Designing a minibinder against a Stanieria MpsC domain

The target is an MpsC domain-containing protein from Stanieria, annotated as part of a Na+-translocating system that generates membrane potential. The sequence used may be a single domain of it.

Target sequence: MSNQSINKKALEDILSPKIKSIYKNQLKHQLDNISYYLFERTLIVILEGTVTAPEKILNNHQKICLAKQVRKVIDNAIQPQIRSIIEEAMNVKVIDFLCDTTLESNCTSAIVIFERQKPLNSSI

Starting minibinder, 89 residues: MLKIYFLKFKFGNFSVTAMVYQLDNAIVVALEISPDGGEPRRYYLLAEKGGDPEEAEFLEEEDEEEEEIDEEELKEIFKIIMKKLKELQ

The site is mostly helical. Target residues L27, A53, P54, I57, L58, L66, V70, V73 and I74 supply nonpolar surface, while Q26, K28, H61, K63, Q69 and K72 add polar and charged groups. The binder meets it with beta strands and their loops.

All structures here are models, and every verdict on binding comes from computation rather than measurement. Each step makes substitutions in the binder and is compared with the parent, the best design so far.

Step 1. Y44->I + L59->Q is predicted to weaken binding greatly. In the parent, Y44 on strand 4 covers target A53, P54 and I57, and L59 on strand 5 rests against target I57 and H61. The variant has no reliable docked model. Removing a ring and adding a polar amide could both erode the packing around target I57. The parent stays.

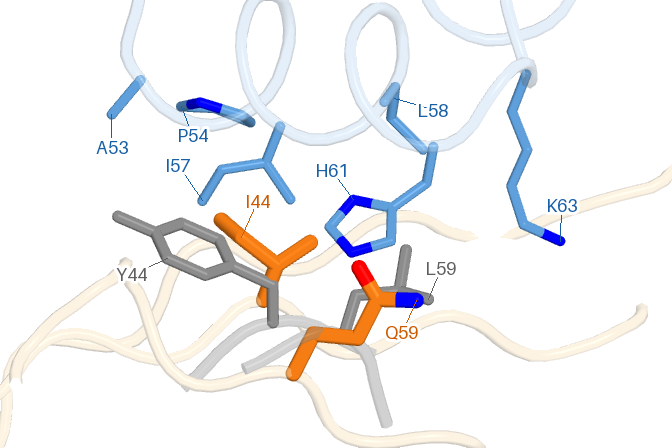
Y44->I and L59->Q near target A53, P54, I57 and H61, with old side chains gray, new ones orange and target residues blue. The close-ups each come from a single predicted structure, whose polar contacts are dashed; some don't hold up in repeat predictions, and the text doesn't count them.

Step 2. With L23->V + L59->V, predicted binding is much weaker. The parent's L23 reaches from a loop to target Q69 and V70. Valine remains hydrophobic but is shorter, so it may fall short at either position. The variant cannot be placed with confidence and is dropped.

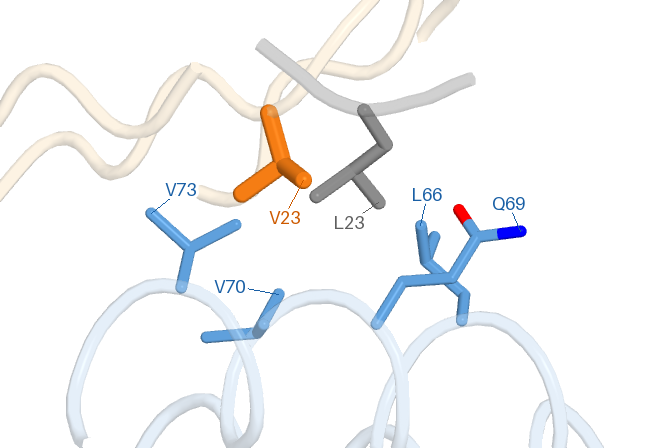
L23->V beside target L66, Q69, V70 and V73.

Step 3. L23->Y + E57->F is computed to be highly unfavorable, leaving the parent in place. Phenylalanine cannot reproduce the salt bridge from binder E57, on strand 5, to target K63, and tyrosine may fit poorly against target Q69 and V70. Without a trustworthy model of the complex, both explanations are tentative.

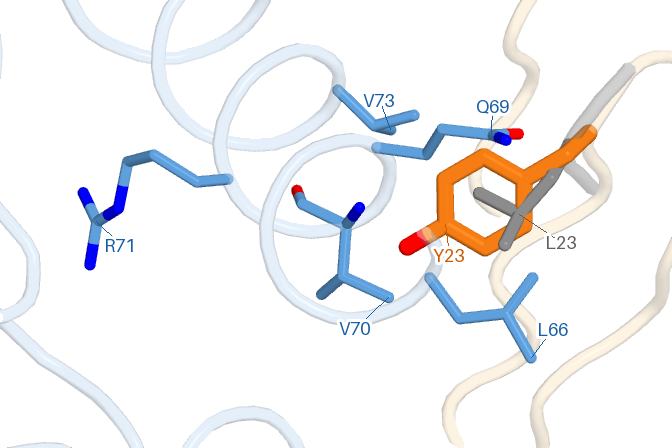
L23->Y near target Q69, V70 and V73, with the variant overlaid on the parent's pose.

Step 4. For I4->E + L59->F, predicted binding is far weaker. Binder I4, on strand 1, normally meets target V73 and I74, a nonpolar surface where burying a charge would be costly. A rigid ring may also suit target I57 and H61 less well than leucine. No dependable pose emerges, and neither substitution is kept.

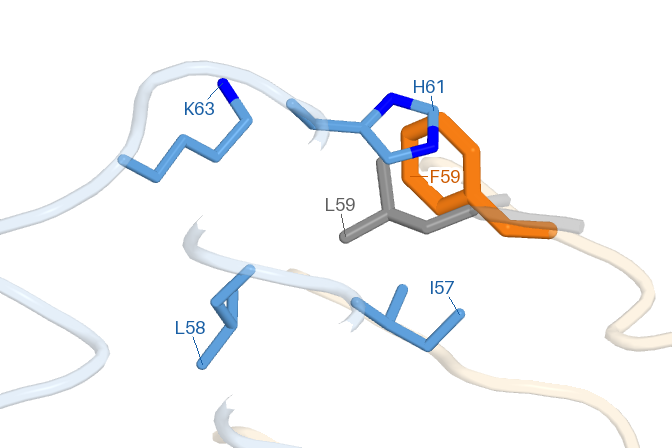
L59->F near target I57, L58 and H61, with the variant overlaid on the parent's pose.

Step 5. L23->I + E57->D is predicted to weaken binding sharply, and the docking becomes uncertain. Both substitutions look conservative, but isoleucine branches closer to the backbone than leucine, and aspartate is shorter than glutamate. The fit to target Q69 and V70, or the reach to target K63, may need the original geometry. The parent stands.

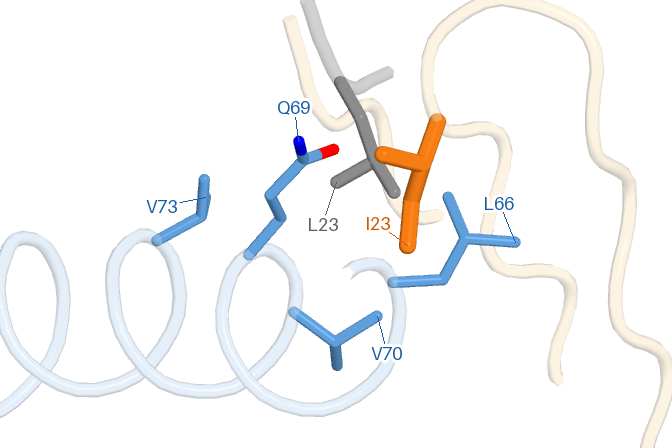
L23->I alongside target L66, Q69 and V70.

Step 6. M19->Y + L59->Q is computed to be very unfavorable and is discarded. The parent's flexible M19, on strand 2, touches target L27, where tyrosine might be too bulky. The variant lacks a credible pose, but it shares L59->Q with step 1, so the tyrosine need not be responsible.

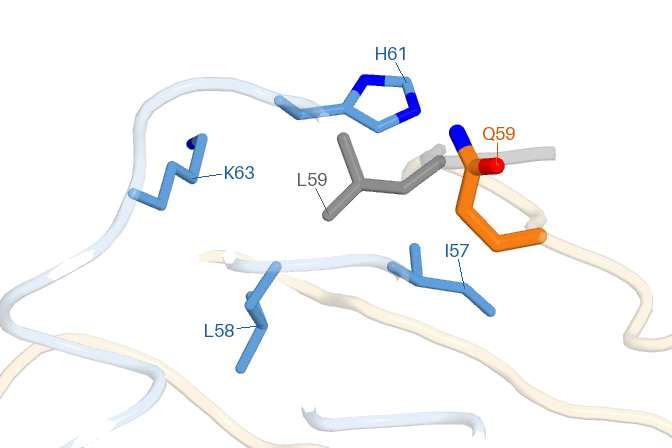
L59->Q next to target I57, L58, H61 and K63.

Step 7. Predicted binding is weaker with V28->I + E61->S. On strand 3, binder V28 contacts target L58 and V70, whereas isoleucine retains only L58. In a binder loop, serine loses the glutamate's faint contact with target I57. A larger hydrophobic residue does not necessarily pack better, and the parent is retained.

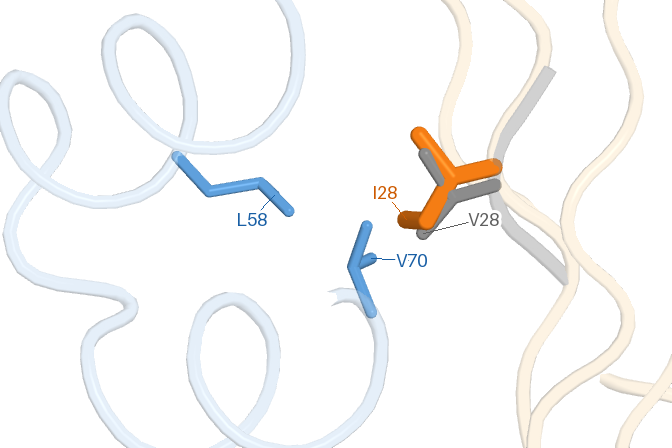
V28->I with target L58 and V70.

Step 8. I4->V + L23->F is predicted to weaken binding substantially, and the binder shifts. F23 keeps target V70, loses Q69 and reaches P54, V73 and I74. V4 leaves target V73 and I74 and merely grazes Q26, L27 and K28. Binder L2 and F6 also lose their original partners. New contacts, including a hydrogen bond from binder N25 to target Q69, apparently do not compensate, so the variant is set aside.

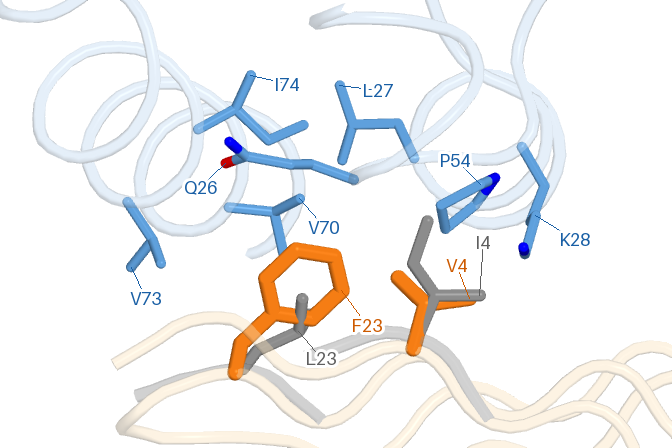
L23->F and I4->V among target L27, K28, P54, V70, V73 and I74, with the parent superposed on the variant's pose.

Step 9. L23->S + A26->V is computed to be strongly unfavorable, with no convincing bound arrangement. Serine removes most of the nonpolar surface offered to target Q69 and V70. Binder A26, on strand 3, only brushes target L66, and any effect of valine there cannot be separated. The parent is unchanged.

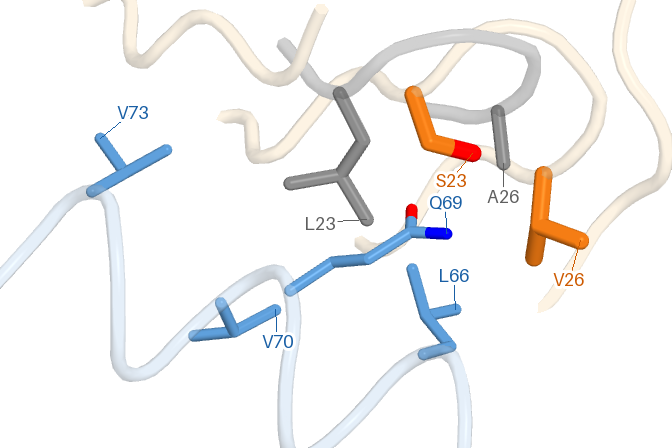
L23->S and A26->V near target L66, Q69 and V70.

Step 10. K3->F + L46->M leaves predicted binding essentially unchanged. Binder position 3, on strand 1, skims target V73 with either side chain. On strand 4, methionine preserves leucine's contacts with target K63 and L66, plausibly because it is similar in size and hydrophobicity. With no clear gain, the parent remains.

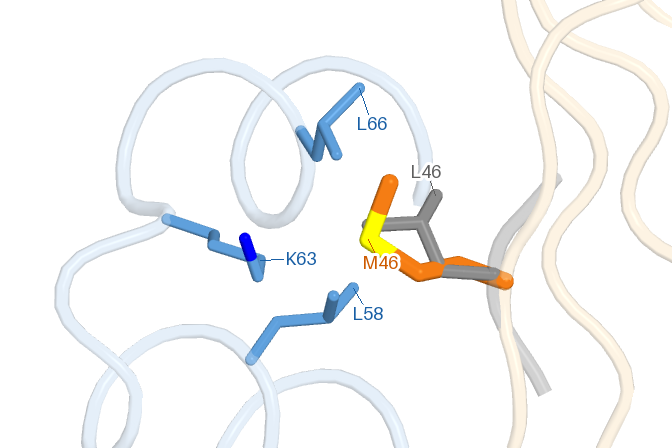
L46->M beside target L58, K63 and L66.

Step 11. With L23->F + L59->H, predicted binding is considerably weaker, and the pair is not adopted. Rings replace the leucines facing target Q69 and V70 on one side and I57 and H61 on the other. The pose is unresolved, although step 8 suggests that F23 may disturb how the binder sits.

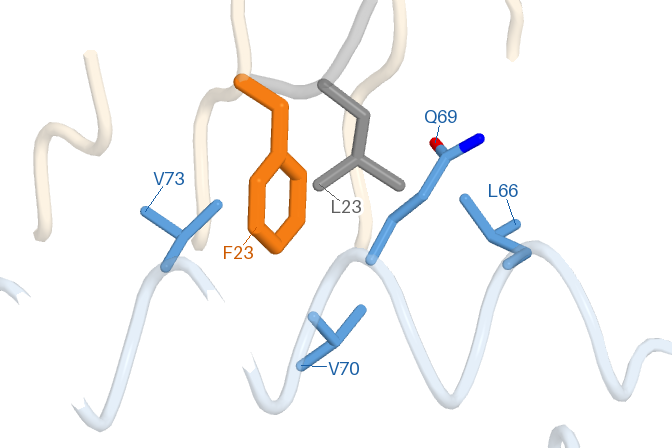
L23->F near target Q69, V70 and V73.

Step 12. E57->D + L59->M is predicted to weaken binding greatly. The salt bridge to target K63 dwindles to a marginal contact, while M59 still meets target I57 and H61 and adds K63. Aspartate's shorter reach is a plausible cause, consistent with step 5, though methionine may contribute. The parent is kept.

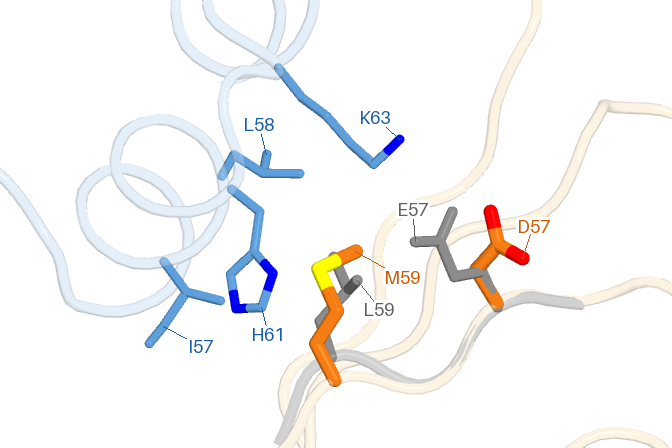
L59->M and E57->D near target I57, H61 and K63.

Step 13. L23->H + Y44->N is computed to be markedly unfavorable and goes no further. Both substitutions put more polar groups at packing positions, and asparagine offers little of tyrosine's broad face to target A53, P54 and I57. The model gives no reliable placement from which to read new contacts.

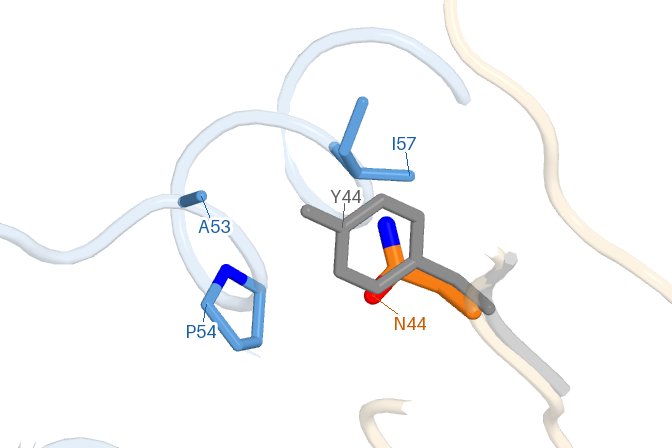
Y44->N near target A53, P54 and I57, with the variant overlaid on the parent's pose.

Step 14. For Q22->D + A30->L, predicted binding is weaker. Binder position 22, on strand 2, stays marginal to target V73, while leucine on strand 3 firms up a light contact with target P54. Elsewhere, binder K3 gains target V73 and binder M19 gains target K28, but binder L2 loses target K72 and V73, and binder I4 loses target I74. Those losses may outweigh the gains. The parent stays.

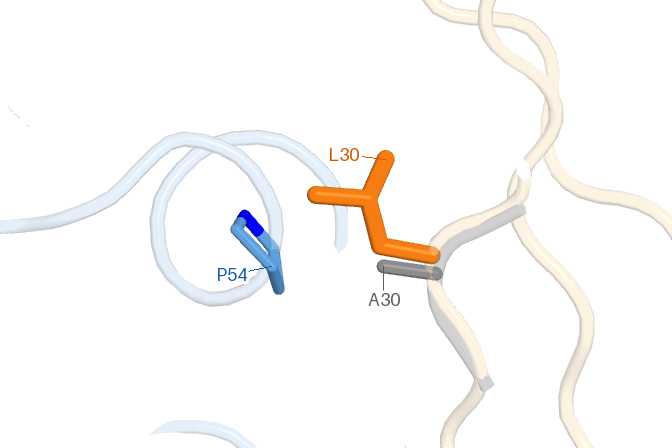
A30->L beside target P54.

Step 15. L46->M + L59->T is predicted to weaken binding severely, with no dependable complex, and is dropped. Since M46 is tolerated in step 10, suspicion falls on threonine, which is shorter and more polar than the leucine facing target I57 and H61.

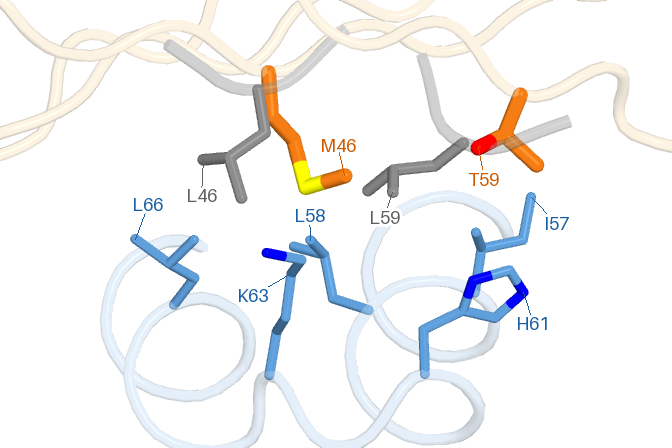
L46->M and L59->T near target I57, H61, K63 and L66.

Step 16. With K8->E + M19->V, predicted binding is stronger. V19 keeps the contact with target L27, while position 8, on strand 1, has no consistent partner before or after. The gains lie elsewhere: binder I4 reaches target L27, and binder T17 and E32 engage target K28, the latter through a salt bridge. A smaller side chain and less positive charge may let this edge settle closer. This variant becomes the parent.

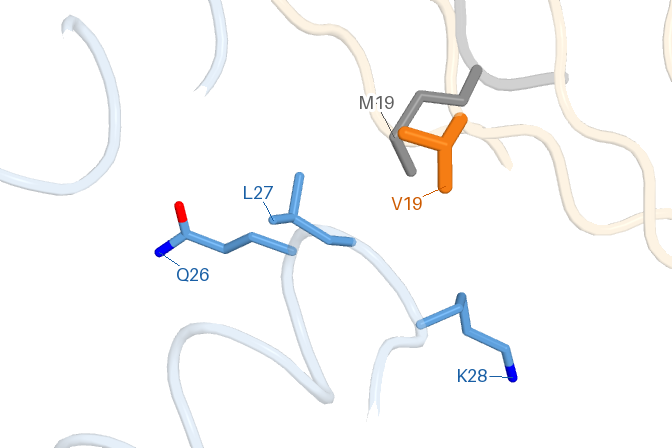
M19->V near target Q26, L27 and K28.

Step 17. F6->V + A30->E is computed to be favorable relative to the new parent. On strand 1, V6 keeps phenylalanine's contact with target K28 and adds Q26. E30 contacts target P54, as alanine does in this parent. Binder E8 takes over from E32 in the salt bridge to target K28, perhaps because removing the ring makes room. Neither substitution can be credited alone, and both are carried forward.

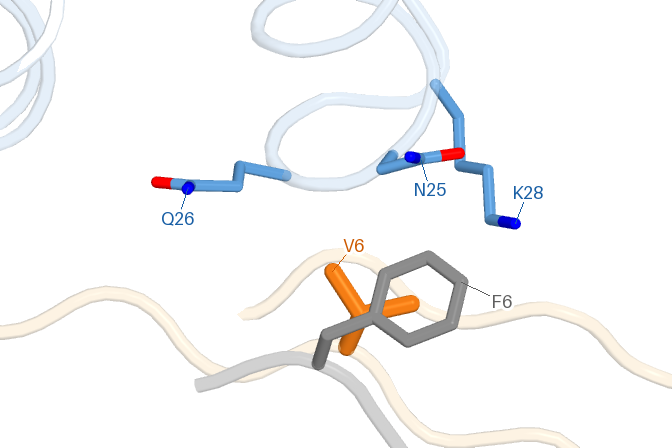
F6->V near target N25, Q26 and K28.

The best design is that of step 17, carrying F6->V + K8->E + M19->V + A30->E. Its modelled interface is confident, and its predicted binding is far stronger than the starting design's.

Final sequence: MLKIYVLEFKFGNFSVTAVVYQLDNAIVVELEISPDGGEPRRYYLLAEKGGDPEEAEFLEEEDEEEEEIDEEELKEIFKIIMKKLKELQ

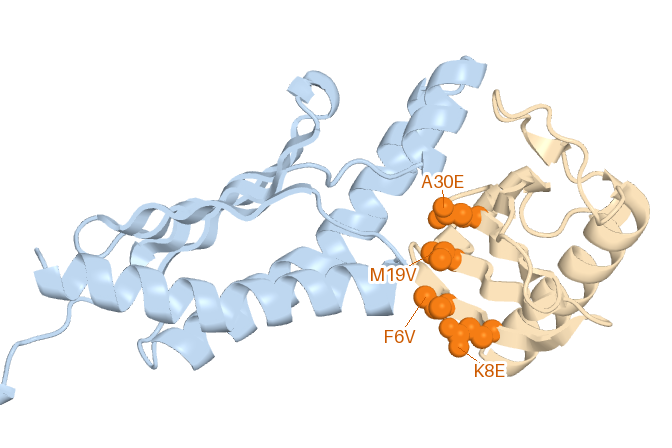
The whole final complex, with the target pale blue, the binder pale orange and side chains that differ from the start as orange spheres.

The predictions favor preserving the binder's hydrophobic core of contacts: I4 against target L27, V73 and I74, L23 against target Q69 and V70, V28 against target L58 and V70, and L59 against target I57 and H61. They also favor aromatic Y44 over target A53, P54 and I57, and accept leucine or methionine at binder position 46. Binder Y21 spans much of the nonpolar surface and the binder D24 backbone hydrogen-bonds to target Q69, though neither residue is varied.

Around target L27 and K28, the predictions favor compact valines at binder positions 6 and 19, with glutamates at 8 and 57 to pair with target K28 and K63. They argue against shortening binder E57, making the packing positions polar, or replacing binder L23 or L59, even with similar residues. Because every substitution comes paired with another, these preferences at individual positions remain inferences.